The target is acetyl-CoA carboxylase from the Terrabacteria group.

Target sequence: MNSDIEIIKGRLTRLFKRRPKTRYWLMLTNDTYDQTYNLFFYSQRANERLQSVPLHKLAHYDLADLEKLLKALRQDIKLTIEFVGFTGERWPASQKLIQRKRVPLE

Starting binder sequence: MKIFYFKAKNGTEPFVALGDDSFLLFDEDGNILEEVIFEDMTEEEILDLARFMIRQHYAGNPKVEVELLSTEVVN

Structure prediction before any mutation:
Amino acid sequence: MNSDIEIIKGRLTRLFKRRPKTRYWLMLTNDTYDQTYNLFFYSQRANERLQSVPLHKLAHYDLADLEKLLKALRQDIKLTIEFVGFTGERWPASQKLIQRKRVPLE
Amino acid sequence: MKIFYFKAKNGTEPFVALGDDSFLLFDEDGNILEEVIFEDMTEEEILDLARFMIRQHYAGNPKVEVELLSTEVVN
């Protein structure tokens, strides 16, 4: 069964290579222009440039489905997930704010 | 190598330098914002990703239109 969770976990297993002094996290973006949710794998070694790898475009553009997906994903994936494009939005079930604070570009 | 020049809605002109398996995203002053690593993507898909990353960096909102202005080939 090909599912978003199986694809994400498989790609992370291939990409996650422990490197010294390197921070890893995920970014989940809401691209309202293309109407997609996209997951990116981010890494940054100290004093080096920010790197990202597009992991997966989710099958469904629905916030309730996304909340369920992330709850399931969190059971196996402990990386921090940053959210972009969800300003002011809340998770349908938990009612918590999705995105903490937008970082402005200077 | 190809360089794609864009116009963001806020008036800035970021650009992307395309490599074999990654692209570097630059602000209009030539500072590197990030490196995006990809596999098995067409140029059209890469341009769509670049526009998305620019929307993310410059507008803070993916809804903002980003226009491809020109392409330059550099050896």

All structures and binding effects described here are inferred by computation rather than observed in experiments.

## Mutant 1

The mutations p.Glu34Ala + p.Leu49Glu replace a strand glutamate that hydrogen-bonds to target Tyr42 and Ser52, and a helix leucine resting on target Phe40 and Pro54. Predicted binding trails far behind that of the parent, the best design so far. No reliable complex emerges, plausibly because hydrogen bonds are removed while a charge meets a hydrophobic patch.

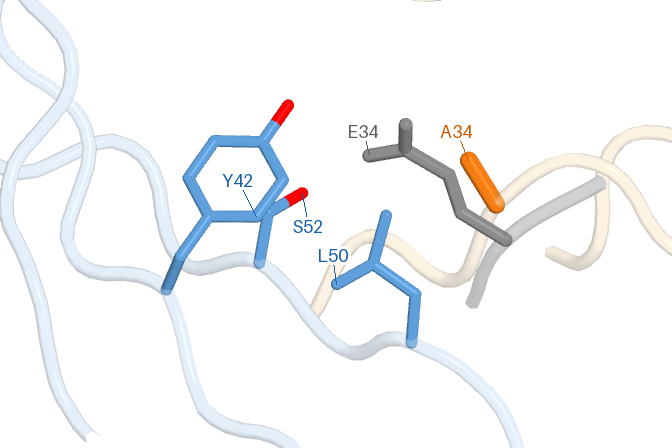
The p.Glu34Ala variant is laid onto the parent's pose, with the old side chain gray, the new one orange, and target Tyr42, Leu50 and Ser52 blue. Each close-up shows one of several predicted models, with close polar atoms joined by dashes; only those that persist from model to model count as bonds in the text.

## Mutant 2

In a binder loop, p.Glu65Lys reverses the charge of a residue that lies against target Tyr33 and hydrogen-bonds to it. The mutation has essentially no effect on predicted binding. Lys65 makes no lasting contact, suggesting that the original interaction is dispensable.

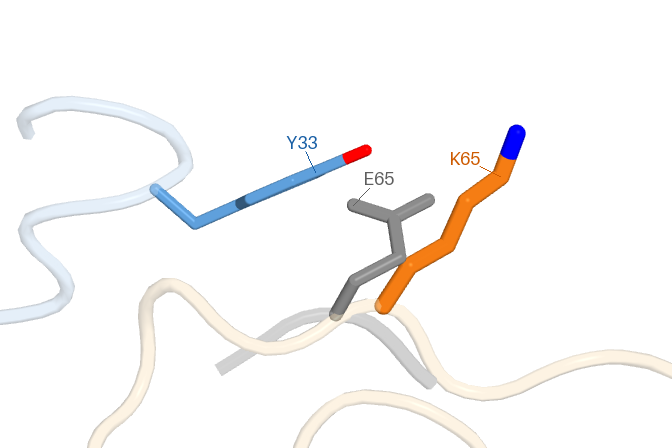
The p.Glu65Lys site is shown with target Tyr33.

## Mutant 3

The pair p.Glu35Ile + p.Pro62Asp alters two regions. Strand residue Glu35 touches target Arg49, hydrogen-bonds to Gln51 and pairs with the backbone of Leu50 and Ser52, while loop residue Pro62 meets target Asn30, Asp31 and Gly85. Modelled association is strongly disfavored, and the binder cannot be placed reliably. Isoleucine offers no side-chain hydrogen bond, and aspartate may repel target Asp31.

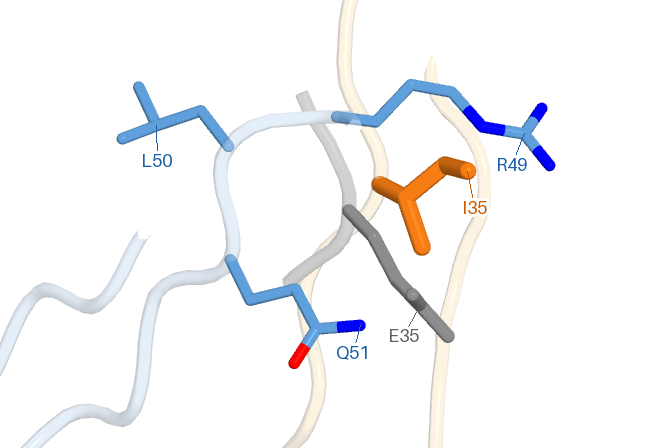
Target Arg49, Leu50 and Gln51 accompany p.Glu35Ile.

## Mutant 4

With p.Glu35Thr + p.Pro62Lys, the same positions, facing target Gln51 and Asp31 respectively, receive a short polar residue and a basic one. Predicted binding falls below the parent's. The pose is again uncertain, leaving the cause unresolved.

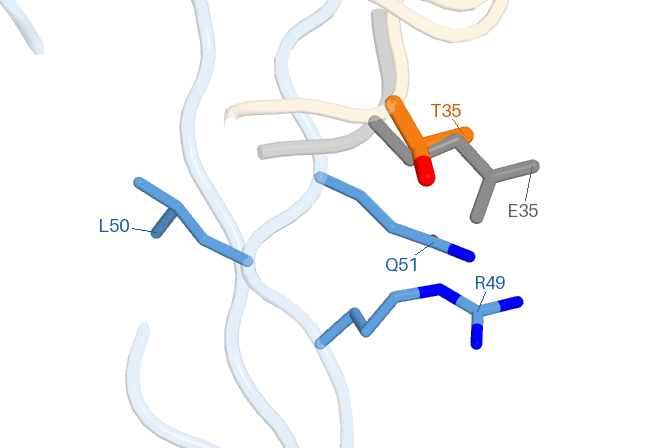
The p.Glu35Thr site appears beside target Arg49, Leu50 and Gln51.

## Mutant 5

The mutations p.Ile32Asp + p.Gln56Tyr change a loop contact with target Arg49 and a helix contact with target Thr29. Together they leave computed binding about the same. Asp32 forms a salt bridge with Arg49, and Tyr56 touches target Val84 and hydrogen-bonds to the backbone of target Asn30. Binder Ile37 loses contact with target Val53, which may offset these gains.

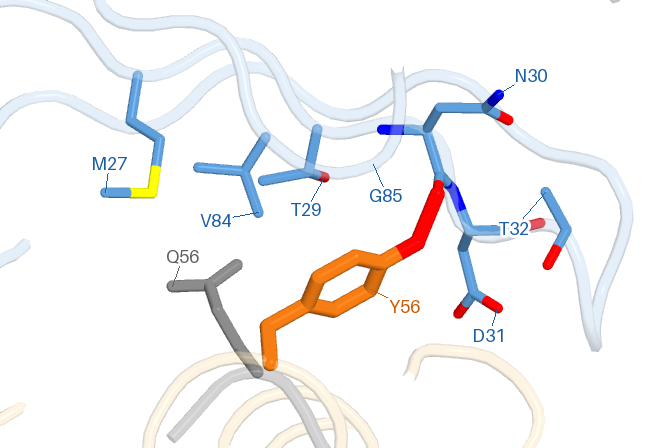
The p.Gln56Tyr site is shown among target residues including Thr29, Asn30 and Val84.

## Mutant 6

In p.Pro62Met + p.Glu65Lys, the loop loses the proline lying against target Asn30, Asp31 and Gly85 and the glutamate bonded to target Tyr33. Predicted association is favored, and this mutant becomes the parent. Met62 pairs its backbone with that of Tyr33, which Lys65 only grazes. Binder Gln56 gains a hydrogen bond to target Tyr42, while Ile37 leaves target Val53. Because p.Glu65Lys alone is neutral, Met62 probably drives the gain, perhaps by supplying the backbone NH and flexibility that proline lacks.

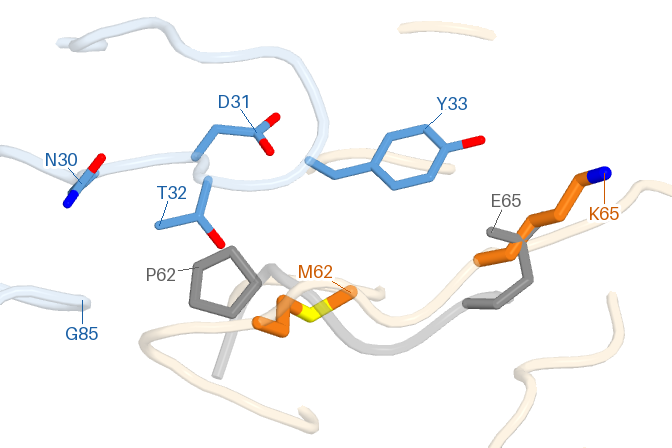
The p.Pro62Met + p.Glu65Lys sites appear with target Asn30 to Tyr33 and Gly85.

## Mutant 7

The pair p.Ile37Ser + p.Lys65Met replaces a strand isoleucine packed against target Gln51 and the lysine grazing target Tyr33. Modelled binding trails the parent's. Ser37 keeps the backbone bond to target Ser52 but loses the packing, and Met65 remains peripheral. The lost packing may outweigh a new salt bridge between binder Glu35 and target Arg49.

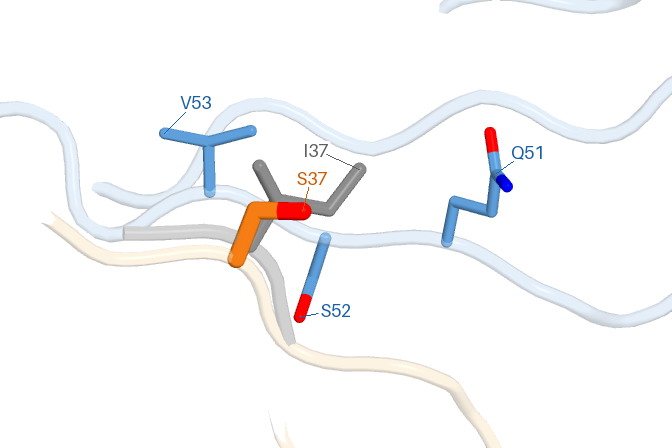
Target Gln51, Ser52 and Val53 are drawn beside p.Ile37Ser.

## Mutant 8

The single mutation p.Glu34His removes the carboxylate bonded to target Tyr42 and Ser52. It severely impairs predicted binding, leaving no dependable pose. Histidine probably cannot reproduce the way glutamate accepts hydrogen bonds from both partners.

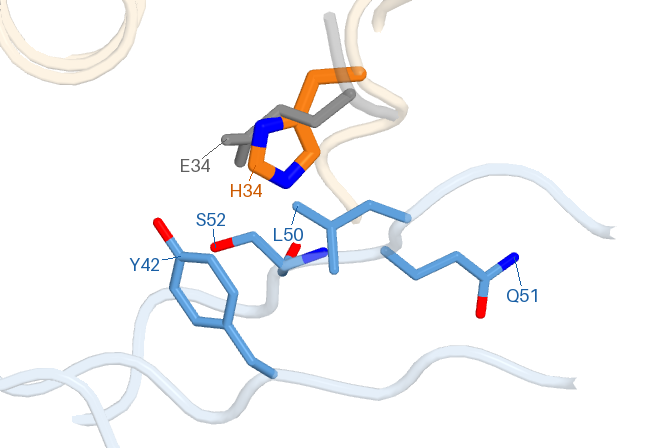
The p.Glu34His site is shown with target Tyr42 and Leu50 to Ser52.

## Mutant 9

On the helix, p.Met53Lys replaces a methionine lying against target Phe40. Computed association is favored over the parent's, and the mutation is carried forward. Lys53 retains that contact and adds a hydrogen bond to target Tyr42. Its hydrocarbon stem appears to stand in for methionine while its amine reaches a polar partner.

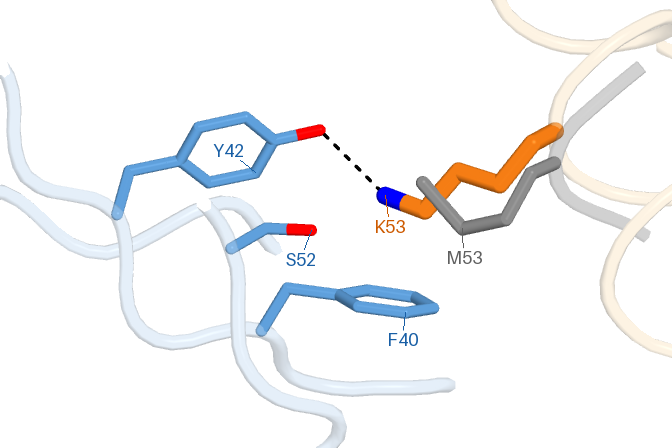
Target Phe40, Tyr42 and Ser52 accompany p.Met53Lys.

## Mutant 10

The mutation p.Ala59Val enlarges a loop residue with no persistent target contact. Predicted binding resembles the parent's. Val59 merely brushes target Arg102, probably burying too little surface to matter.

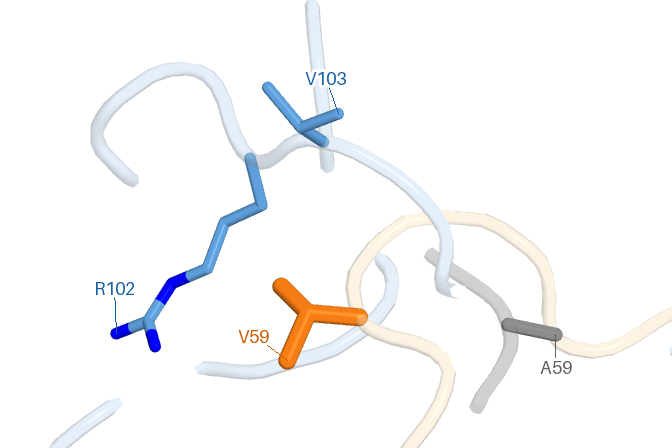
The parent is laid onto the p.Ala59Val pose near target Arg102 and Val103.

## Mutant 11

The pair p.Glu35His + p.Asn61Thr replaces the glutamate now salt-bridged to target Arg49 and a loop residue whose backbone bonds to target Thr32. Modelled binding is essentially unaffected, and neither mutation is kept. His35 loses the salt bridge but preserves the strand pairing and the hydrogen bond to target Gln51, while Thr61 keeps its backbone bond. The charge at position 35 therefore seems dispensable.

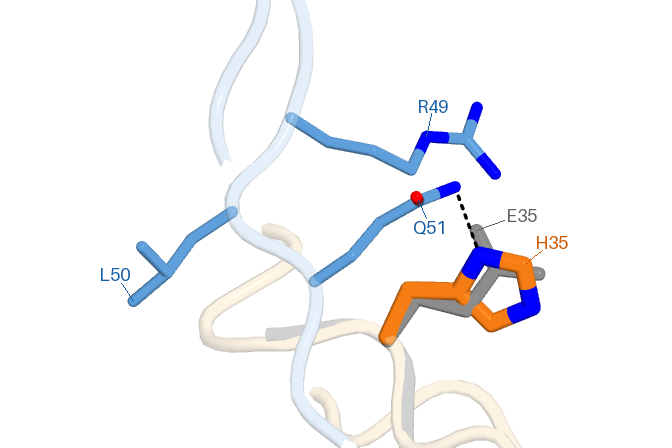
The p.Glu35His site appears with target Arg49, Leu50 and Gln51.

## Mutant 12

With p.Glu34Tyr, an aromatic ring replaces the glutamate that meets target Tyr42, Leu50 and Ser52. Predicted association is heavily disfavored, with no well-defined complex. Tyrosine is probably too bulky, and its hydroxyl a poor substitute for a carboxylate.

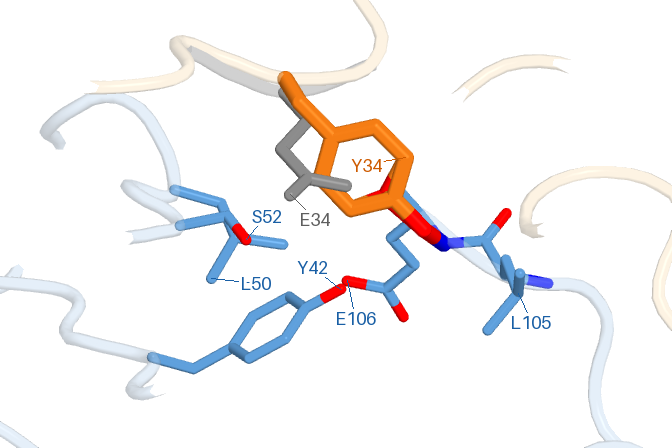
Target Tyr42, Leu50, Ser52, Leu105 and Glu106 are drawn around p.Glu34Tyr.

## Mutant 13

The strand mutations p.Leu33Tyr + p.Glu35His alter a leucine that skims target Leu50 and the glutamate engaging target Arg49 and Gln51. Computed binding falls far short of the parent's, and no trustworthy pose results. Since His35 is tolerated alongside Thr61, the larger ring at position 33 is the likelier cause, although it is not tested alone.

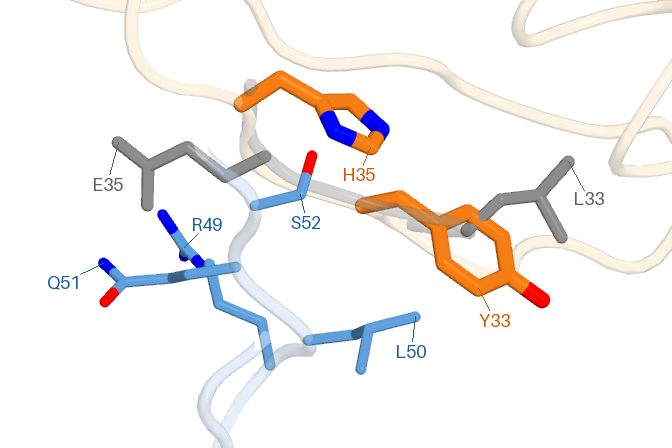
The p.Leu33Tyr + p.Glu35His variant is laid onto the parent's pose beside target Arg49 to Ser52.

## Mutant 14

The pair p.Glu34Arg + p.Val36Leu reverses the charge facing target Tyr42 and Ser52 and enlarges a strand valine lightly touching target Ser52 and Pro54. It greatly impairs predicted binding, and the binder's placement becomes uncertain. Loss of the carboxylate would fit the other results at position 34, though Leu36 may contribute.

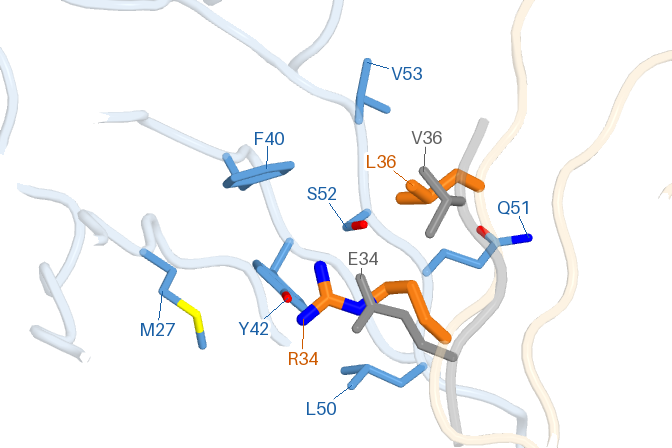
The p.Glu34Arg + p.Val36Leu variant is laid onto the parent's pose near target Phe40, Tyr42 and Ser52.

## Mutant 15

In p.Phe52Leu + p.Val64Glu, the helix loses a ring lying against target Thr29, Asp31 and Phe40, and a loop valine without stable contacts becomes acidic. Modelled association is strongly favored, making this the new parent. Leu52 settles against target Asn38 and Phe40, while Glu64 just reaches target Tyr33. Binder Gln56 gains a hydrogen bond to target Thr29, and the Met62 backbone bonds to target Thr32 and Tyr33. The smaller leucine may let helix and loop seat more closely, but the two mutations are not tested separately.

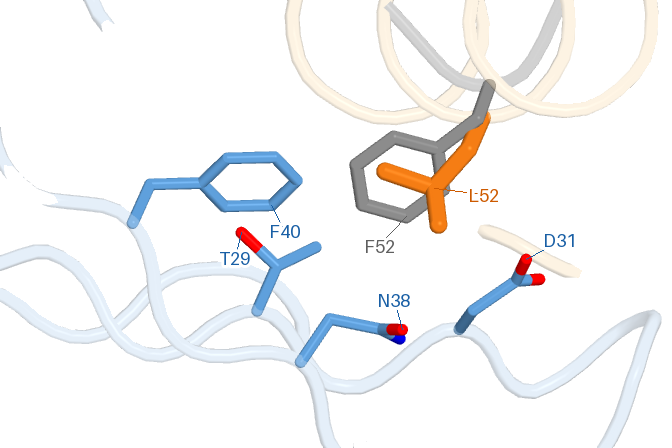
The p.Phe52Leu site is shown with target Thr29, Asp31, Asn38 and Phe40.

## Mutant 16

The mutations p.Val36His + p.Ala59Arg enlarge the valine bordering target Ser52 and Pro54 and the loop alanine that lacks a steady partner. Predicted binding trails the parent's by a wide margin. His36 contacts target Phe40 and hydrogen-bonds to Ser52, while Arg59 touches target Leu105 but approaches the positive Arg102. Binder Met62 also loses its bond to target Thr32. Charge repulsion or crowding may outweigh the added contacts.

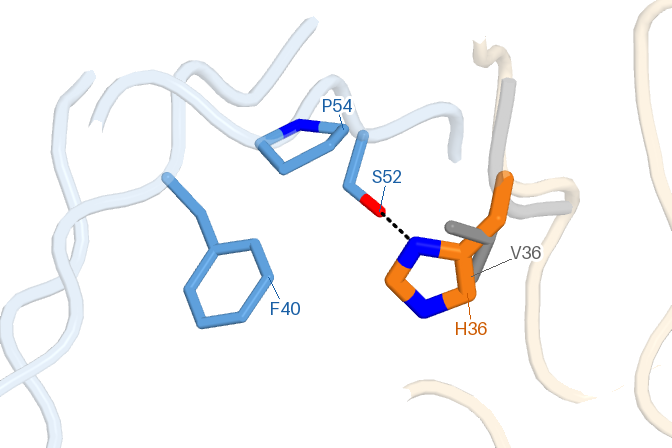
Target Phe40, Ser52 and Pro54 accompany p.Val36His.

## Mutant 17

The pair p.Ile37Trp + p.Tyr58Leu changes the strand contact with target Gln51 and a helix contact with target Leu105. It impairs computed binding. Trp37 keeps its backbone pairing but trades packing for a hydrogen bond to Gln51, and Leu58 has no consistent partner. Lost packing at either site could explain the decline.

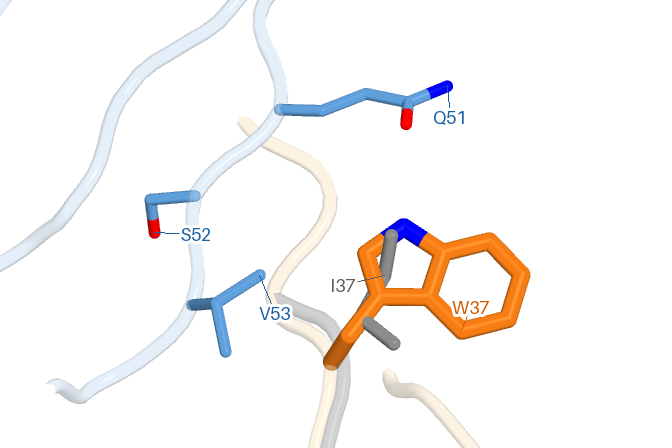
The p.Ile37Trp site appears beside target Gln51, Ser52 and Val53.

## What the predictions favor

The best design is mutant 15, carrying p.Phe52Leu + p.Met53Lys + p.Pro62Met + p.Val64Glu + p.Glu65Lys. Its interface is confidently modelled, and its predicted binding far surpasses that of the starting binder.

Final binder sequence: MKIFYFKAKNGTEPFVALGDDSFLLFDEDGNILEEVIFEDMTEEEILDLARLKIRQHYAGNMKEKVELLSTEVVN

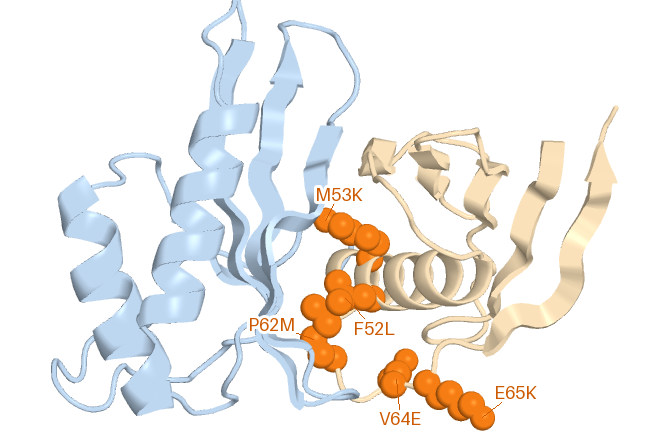
The final complex shows the target in pale blue and the binder in pale orange, with side chains that differ from the start as orange spheres.

The predictions favor a binder strand paired with target Leu50 and Ser52, with Glu34 bonding to target Tyr42 and Ser52. Position 35 appears to need a polar side chain that reaches target Gln51, and position 37 one that packs against it, as isoleucine does.

On the binder helix, the favored arrangement places Leu49, Leu52 and Lys53 around target Phe40. Lys53 and Gln56 hydrogen-bond to target Tyr42, Arg55 forms salt bridges with target Asp31 and Asp34, and Tyr58 rests on target Leu105. In the following loop, methionine at position 62 offers its backbone to target Thr32 and Tyr33.

The predictions most clearly disfavor replacing Glu34. With less certainty, because the evidence comes from paired mutations, they also discourage extra bulk at binder positions 33 and 36, acidic residues at 49 and 62, and positive charge near target Arg102.